A nanobody series against a Clostridium DUF1659 domain-containing protein

Target, a DUF1659 domain-containing protein from Clostridium, or possibly one domain of it: MINAIKKSSAVILTYKVGVDKKGEDVFSSQRFSKVNKAATEEEIYNFAKAMENLLAYPLYEVKRAEDFSIVKA

Starting binder, a nanobody (VHH) of 118 residues: QGQLVESGGGLVQPGGSLRLSCADAGDTFSIYIMAWYRQAPGKERELVARIFYLGIIDYADFVKGRFTISRDNAKSTLYLQMNSLKPEDTAMYYCARSDLDNPTPRYWGQGTRVTVSA

Modelled complex:
Amino acid sequence: MINAIKKSSAVILTYKVGVDKKGEDVFSSQRFSKVNKAATEEEIYNFAKAMENLLAYPLYEVKRAEDFSIVKA
Amino acid sequence: QGQLVESGGGLVQPGGSLRLSCADAGDTFSIYIMAWYRQAPGKERELVARIFYLGIIDYADFVKGRFTISRDNAKSTLYLQMNSLKPEDTAMYYCARSDLDNPTPRYWGQGTRVTVSA
Repeated sequence: MINAIKKSSAVILTYKVGVDKKGEDVFSSQRFSKVNKAATEEEIYNFAKAMENLLAYPLYEVKRAEDFSIVKA
Repeated sequence: QGQLVESGGGLVQPGGSLRLSCADAGDTFSIYIMAWYRQAPGKERELVARIFYLGIIDYADFVKGRFTISRDNAKSTLYLQMNSLKPEDTAMYYCARSDLDNPTPRYWGQGTRVTVSA
């Protein structure tokens, strides 16, 4: 049987940090790699909102990135 | 700002249990890396357990499943449940808080004493 084994989970937060000379939005991202594989989307969203409040930049996007190994059992 | 106040220490017999608490007044508690360290007389301060912002936990090897770190974000409180206590666990126990991108502690509590003896 071929299975996917979750190896890691990370959260990427993207913030709007300004506007450039051409009027285009400027974004900045942070990656948080110490994420429990069982962390829920609600927990991740609440974490992202707490970070938005701390940094005082509007949150643009919250992503969860996961790596899997493909294995034969 | 962000004062850390430990409680729950005391005298206990070998094999006993204690639950340490650490209150943090900050409203962004959920995003900090929190830890318990300990220092026995004449020894260097050593990590006991560390919990990251979204639930990854590191335990020192000597813990061996006897201690459990946890955090209650609603109460801004960090806990250490200590079971099967041994005399070598006798130490001052410190709560510590790190900056978001560096697990090295920036802020320390005053400590709570744990004494394990017959």

The site on the target combined helical residues (Glu43, Ile44, Phe47, Ala50, Met51, Leu54, Leu55), strand residues (Val11, Gln30, Phe32) and loop residues (Lys34, Val35, Asn36, Ala39). Nothing was measured in a lab: all structures and outcomes were computed predictions. Each design was made from the best one so far, called the incumbent, and compared with it. Residues were numbered sequentially along each chain, not by an antibody scheme.

The first design had valine in place of Ile31 in CDR1, with serine in place of Tyr53 and threonine in place of Ile56 in CDR2. It was predicted to bind worse than the start. Neither binder could be placed on the target with confidence, so contacts offered no explanation.

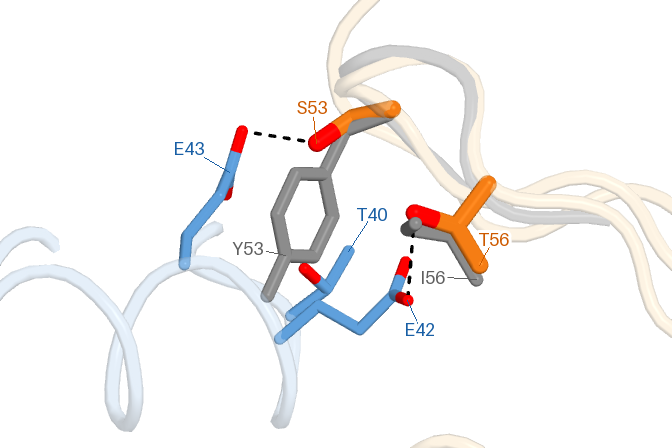
Threonine in place of Ile56 and serine in place of Tyr53, with the old binder laid onto the new pose, old side chains gray, new ones orange, and target Thr40, Glu42 and Glu43 blue. Dashes in these pictures mark polar contacts in a single prediction; the description keeps to bonds found in a majority of the models.

Serine in place of Tyr53, on its own, left predicted affinity about level. The pose remained uncertain, and the start stayed the incumbent.

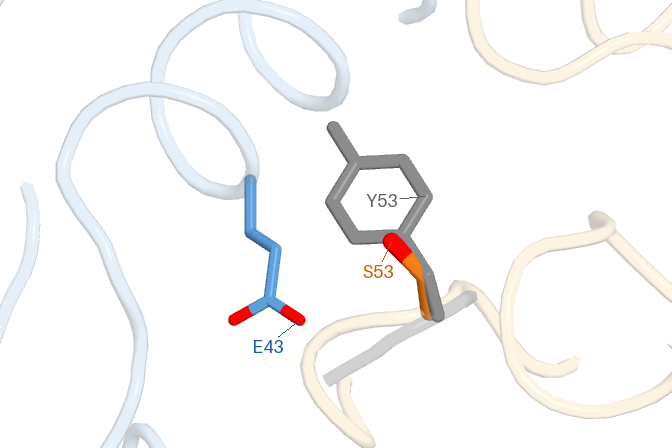
Serine in place of Tyr53 near target Glu43, with the old binder laid onto the new pose.

For tryptophan in place of Tyr53, the prediction was reduced binding. The larger ring brought no reliable pose from which to read a cause.

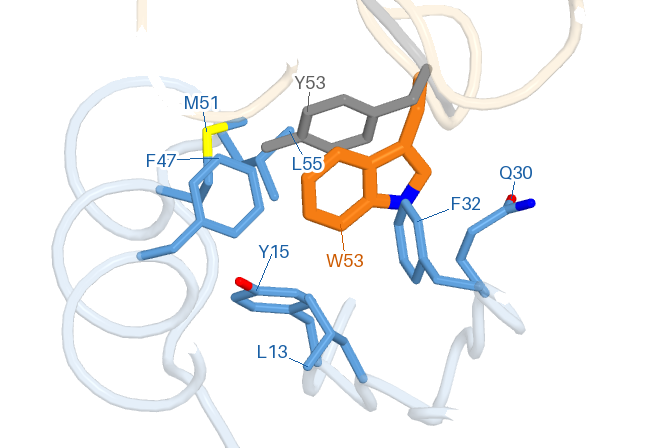
Tryptophan in place of Tyr53 near target Phe32, Phe47 and Met51, with the old binder laid onto the new pose.

Aspartate in place of Tyr53 was computed to be unfavorable for binding. With this short, charged side chain the binder's position was again unresolved, and the start was kept.

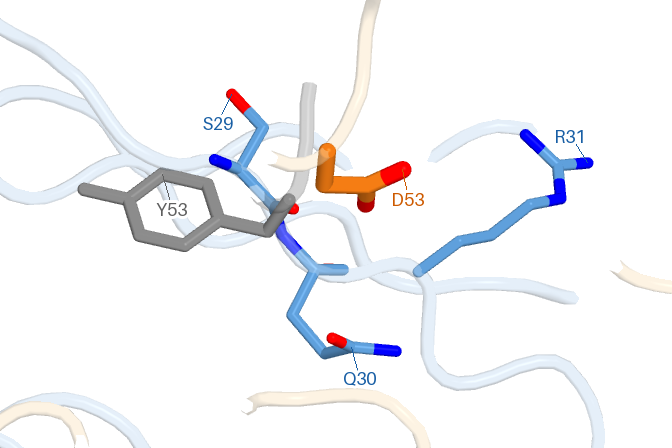
Aspartate in place of Tyr53 near target Ser29, Gln30 and Arg31, with the old binder laid onto the new pose.

Tryptophan in place of Phe52, in CDR2, yielded a binder expected to grip the target more firmly, and it became the incumbent. A well-defined pose appeared, with Trp52 resting against target Lys34. The broader indole ring may have offered more surface to the lysine's hydrocarbon stem.

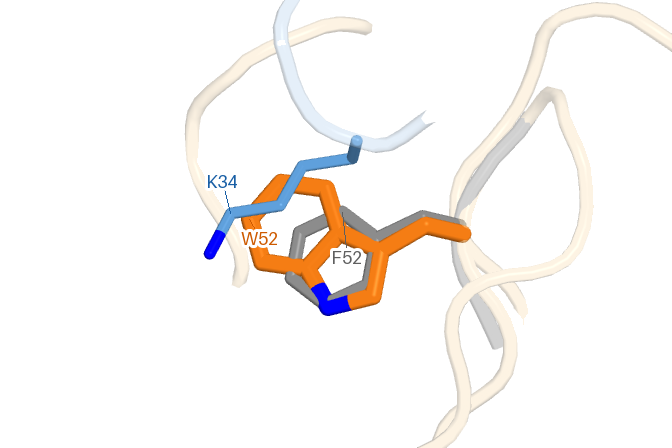
Tryptophan in place of Phe52, beside target Lys34.

Phenylalanine in place of Trp52, serine in place of Tyr53 and serine in place of Ile56 made a far looser binder in the prediction. In the incumbent, Tyr53 had lain against target Phe32, Lys34 and Phe47 and hydrogen-bonded to the backbone of Ser33 and Lys34, while Ile56 had covered target Lys34, Val35 and Asn36. All three edits thus shrank side chains around the same lysine. The defined pose disappeared, though no single edit could be blamed.

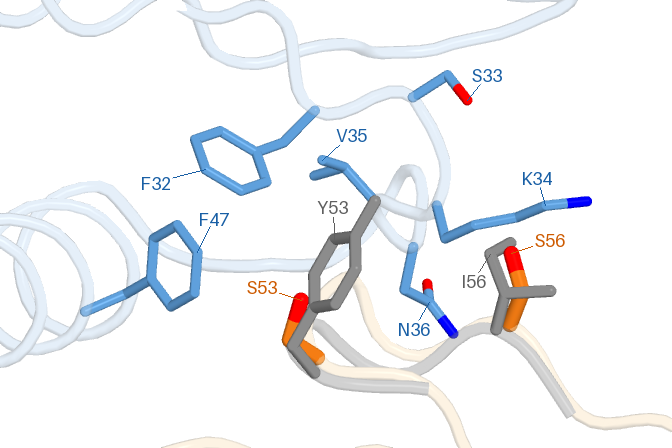
Serines in place of Tyr53 and Ile56, laid onto the earlier pose near target Phe32 to Asn36 and Phe47.

The design with methionine in place of Ile31 and glutamine in place of Gly55 was predicted to bind far worse. Ile31 had touched the target's helical Phe47, Met51 and Leu54, and the backbone of Gly55 had hydrogen-bonded to target Asn36. No dependable pose remained. Flexible methionine may have fitted the helix less well than branched isoleucine, but the glutamine could equally have been responsible.

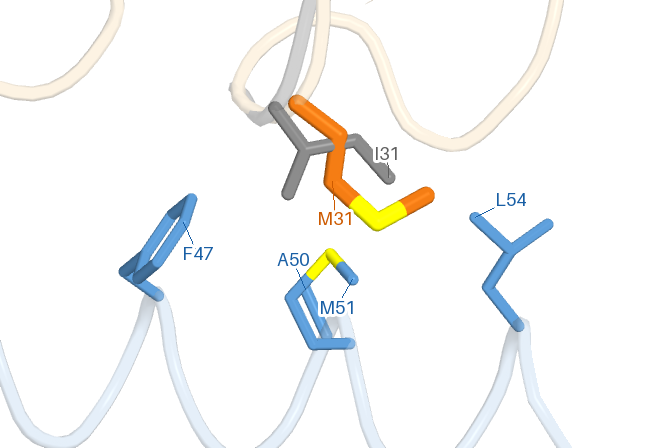
Methionine in place of Ile31, laid onto the earlier pose near target Phe47, Ala50, Met51 and Leu54.

Tyrosine in place of Gly55, together with tyrosine in place of Leu100 in CDR3, gave a large gain in predicted affinity. Tyr55 kept the backbone hydrogen bond to target Asn36 and added contact with Glu43. Leu100 had reached only target Met51, whereas Tyr100 spanned Phe32, Met51 and Leu54 and hydrogen-bonded to Gln30. A ring tipped with a hydroxyl plausibly suited this hydrophobic patch with its polar edge, although the credit belonged to the pair. Both edits joined Trp52 in the new incumbent.

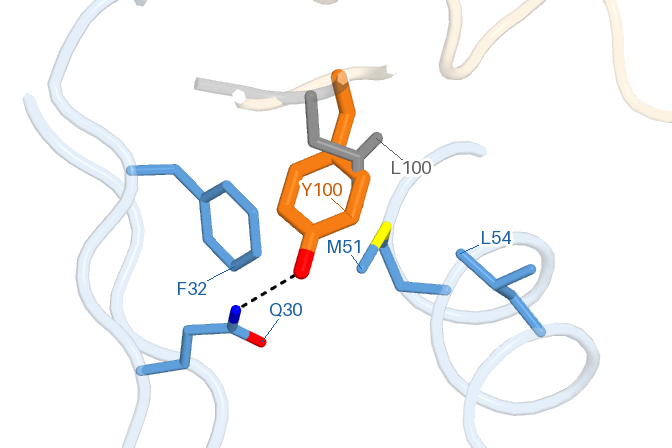
Tyrosine in place of Leu100, among target Gln30, Phe32, Met51 and Leu54.

With serine in place of Tyr53 and serine in place of Ile56, the prediction was sharply reduced binding. The binder lost its settled position even with Trp52 present. Serines were probably too small to replace the packing against target Phe32, Phe47 and the loop from Lys34 to Asn36. Serine at 53 had been neutral in the start, perhaps because there was no defined interface to lose.

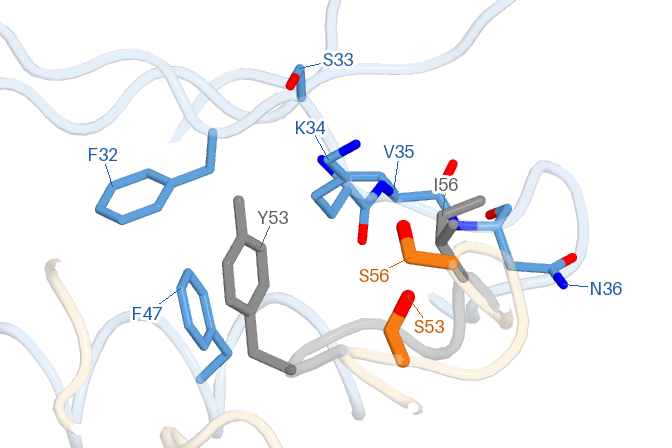
Serines in place of Tyr53 and Ile56, overlaid on the earlier pose beside target Phe32, Lys34, Val35, Asn36 and Phe47.

Valine in place of Tyr53 with leucine in place of Tyr100 was modelled as strongly unfavorable for binding. Both tyrosines had touched target Phe32 and made hydrogen bonds, and without them the pose was unreliable. Since the replacements were hydrophobic, greasiness alone seemed insufficient at one or both positions.

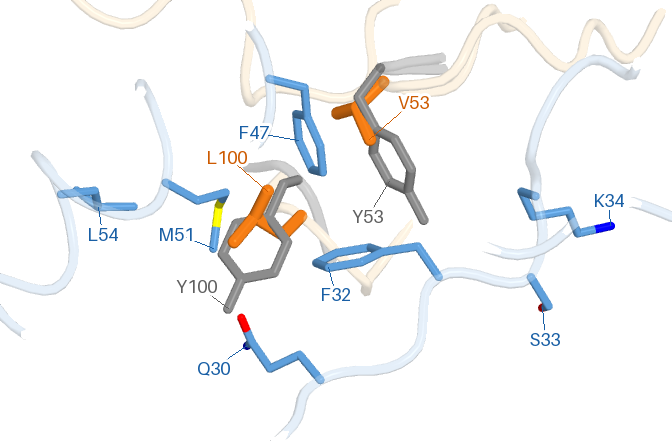
Leucine in place of Tyr100 and valine in place of Tyr53, with target Gln30, Phe32, Lys34, Phe47 and Met51.

Aspartate in place of Leu54, in the binder's CDR2, yielded a design expected to hold the target far less firmly. The leucine had nestled among target Val35, Ile44 and Phe47, its backbone hydrogen-bonded to that of Asn36. The variant had no credible pose. Burying a carboxylate among nonpolar side chains is costly, which likely explained the damage from this single edit.

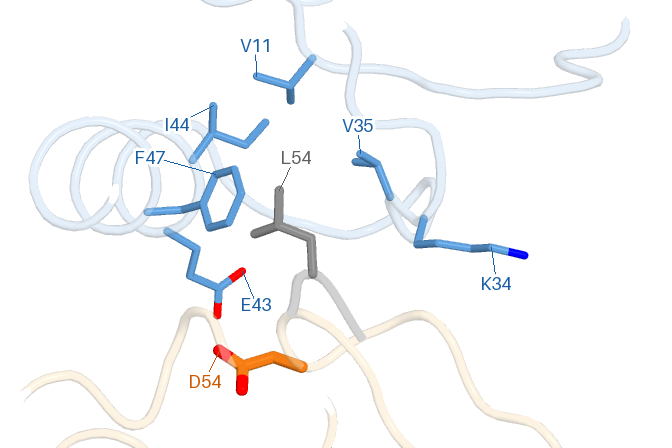
Aspartate in place of binder Leu54, laid onto the earlier pose near target Val11, Val35, Glu43, Ile44 and Phe47.

Glycine in place of Tyr53, threonine in place of Leu54 and valine in place of Tyr55 made the binder far looser by prediction. This stretch of CDR2 had covered target Phe32, Lys34, Val35, Glu43, Ile44 and Phe47. Shrinking all of it at once presumably removed too much packing surface, and the binder could no longer be placed reliably.

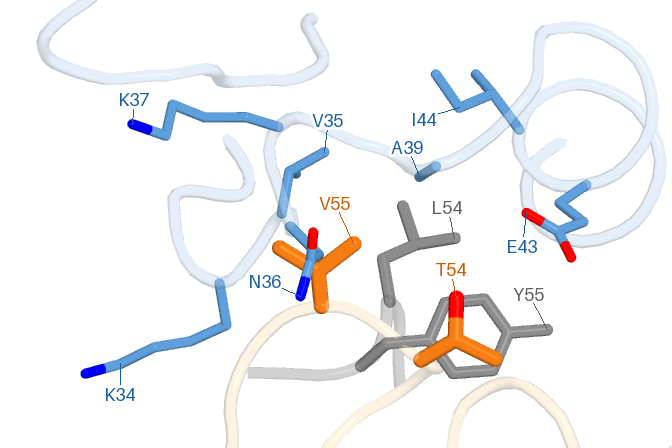
Valine in place of Tyr55 and threonine in place of binder Leu54, laid onto the earlier pose near target Val35, Asn36, Glu43 and Ile44.

The design with histidine in place of Tyr55 was predicted to bind about as well as the incumbent. His55 kept the backbone hydrogen bond to target Asn36 and leaned on that residue instead of Glu43. Binder Leu54 picked up contact with target Glu43 and a backbone hydrogen bond with Lys34, which may have evened the exchange. Tyr55 was retained.

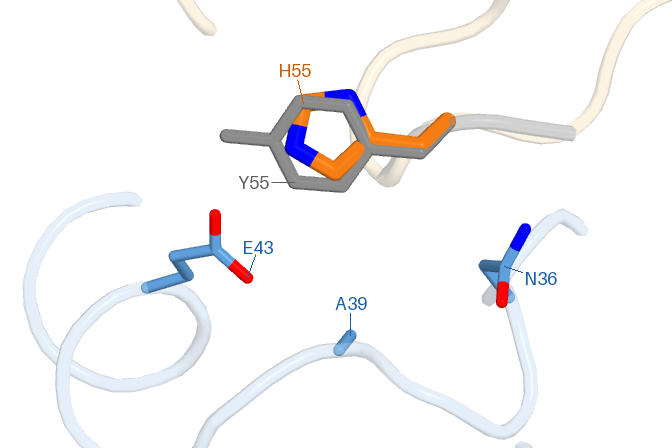
Histidine in place of Tyr55, with target Asn36, Ala39 and Glu43.

Aspartate in place of binder Leu54 with asparagine in place of Ile56 gave a large loss in predicted affinity. Two hydrophobic side chains that had shared target Val35 became polar, and the pose became doubtful. The aspartate had already caused a large loss alone, so little could be learned about the asparagine.

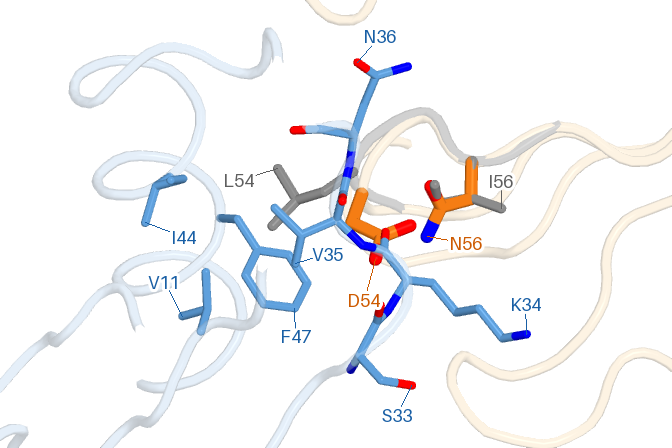
Aspartate in place of binder Leu54 and asparagine in place of Ile56, laid onto the earlier pose near target Lys34, Val35, Asn36, Ile44 and Phe47.

For aspartate in place of Ile31, the computed result was greatly reduced binding. In this incumbent Ile31 had sat against target Phe47, Ala50, Met51 and Leu54. That nonpolar helical face offered no partner for a charge, a likely reason why the variant found no convincing pose.

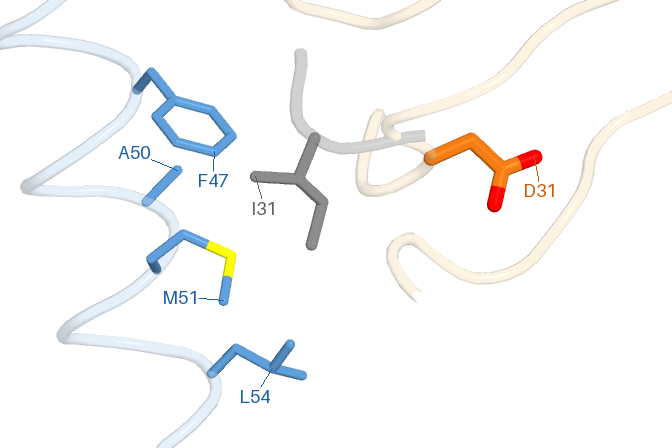
Aspartate in place of Ile31, laid onto the earlier pose near target Phe47, Ala50, Met51 and Leu54.

Valine in place of Ile31, phenylalanine in place of Trp52 and serine in place of Tyr53 were together predicted to be highly unfavorable for binding. The edits trimmed side chains facing both the target's helix and its Phe32 and Lys34, leaving the pose undefined. Two were chemically conservative, but their effects could not be separated from that of the serine.

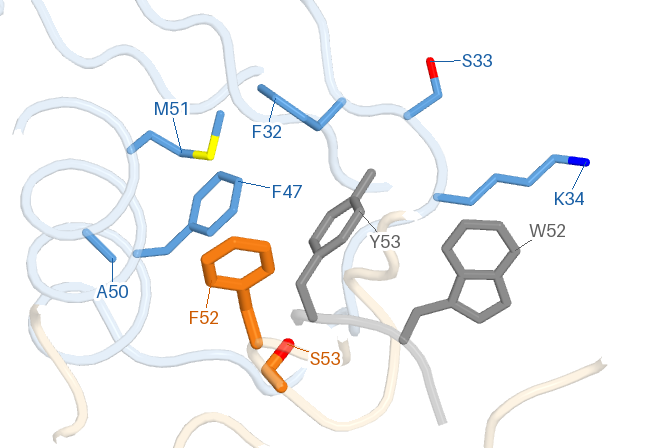
Serine in place of Tyr53 and phenylalanine in place of Trp52, with target Phe32, Lys34, Phe47 and Met51.

Tryptophan in place of Tyr53, tyrosine in place of Ile56 and glutamate in place of Asp58 yielded a binder modelled as gripping more firmly, and all three were carried forward. Trp53 still lay against target Phe32, Lys34 and Phe47, without the tyrosine's hydrogen bonds. Tyr56 touched target Lys34 and Val35 but not Asn36. Asp58 had made no lasting contact, whereas Glu58, longer by one methylene, formed a salt bridge with target Lys34. Binder Leu54 also gained contact with target Val11 and Glu43. The salt bridge was a plausible contributor, but no edit was isolated here, and Trp53 alone had made the start worse.

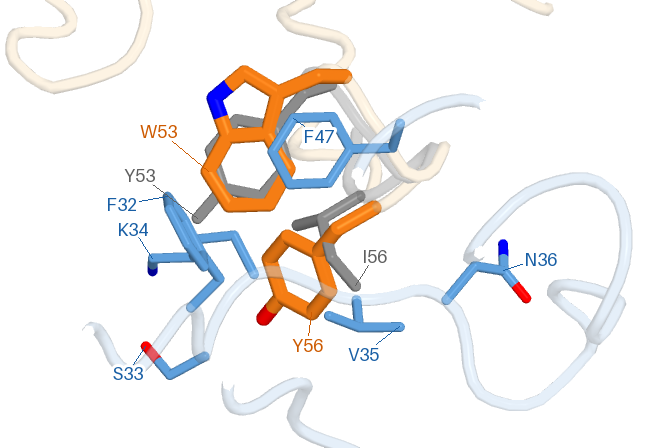
Tryptophan in place of Tyr53 and tyrosine in place of Ile56, with target Phe32 to Asn36 and Phe47.

Glycine in place of Tyr56 with phenylalanine in place of Tyr100 was expected to make a much looser binder than the new incumbent. Gly56 formed a backbone hydrogen bond with target Lys34 but gave up the ring's packing against Lys34 and Val35. Phe100 kept contact with target Phe32, Met51 and Leu54 but had no hydroxyl for Gln30. Binder Leu54 also lost touch with target Glu43. The missing ring, the missing hydroxyl or both could have accounted for the drop.

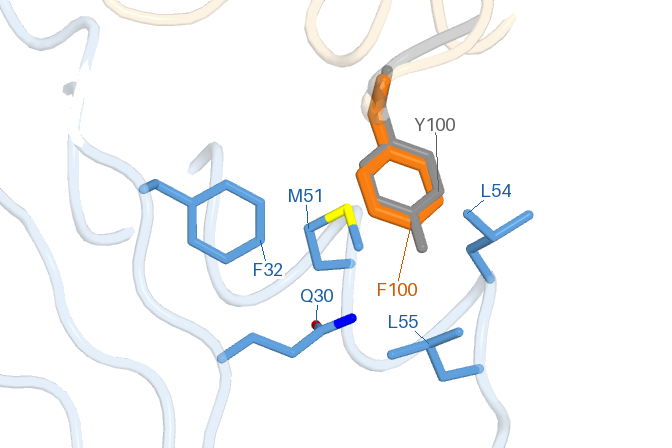
Phenylalanine in place of Tyr100, with target Gln30, Phe32, Met51, Leu54 and Leu55.

The design with asparagine in place of Tyr100 was predicted to bind far worse. Asn100 made no persistent contact, losing both the hydrogen bond to target Gln30 and the packing against Phe32, Met51 and Leu54. It was probably too short and polar for that patch. Elsewhere, binder Trp53 gained a hydrogen bond to the backbone of target Ser33 and slipped off Lys34. The incumbent stood.

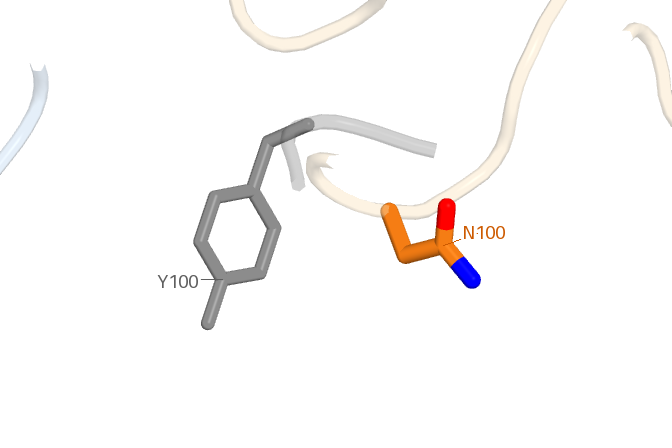
Asparagine in place of Tyr100, with the old binder laid onto the new pose and no target residue close enough to draw.

The best design overall differed from the start by Trp52, Trp53, Tyr55, Tyr56, Glu58 and Tyr100. It had a confidently modelled interface and was predicted to bind far better than the start.

Its sequence: QGQLVESGGGLVQPGGSLRLSCADAGDTFSIYIMAWYRQAPGKERELVARIWWLYYIEYADFVKGRFTISRDNAKSTLYLQMNSLKPEDTAMYYCARSDYDNPTPRYWGQGTRVTVSA

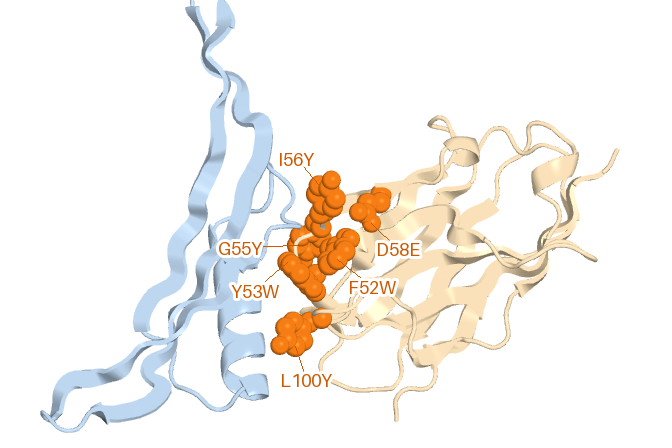
The whole final complex, with the target pale blue, the binder pale orange and the side chains that differ from the start as orange spheres.

The predictions favored an interface carried by CDR2, supported by position 31 in CDR1 and position 100 in CDR3. Single edits gave the clearest evidence. They favored leucine at binder position 54, among target Val11, Val35, Ile44 and Phe47, and isoleucine at 31, against target Ala50 and Leu54. They also favored tryptophan at 52, beside target Lys34, and tyrosine at 100, covering target Phe32, Met51 and Leu54 while bonding to Gln30.

Evidence for the other positions came mostly from combined edits. It pointed to a large aromatic residue at 53 against target Phe32 and Phe47, a bulky residue such as tyrosine or isoleucine at 56 over target Lys34 and Val35, and glutamate at 58 within reach of that lysine. Position 55 accepted tyrosine or histidine about equally, with its backbone bonded to target Asn36. The predictions argued against aspartate at binder positions 31 and 54, against a short polar residue at 100, and against shrinking several CDR2 side chains together.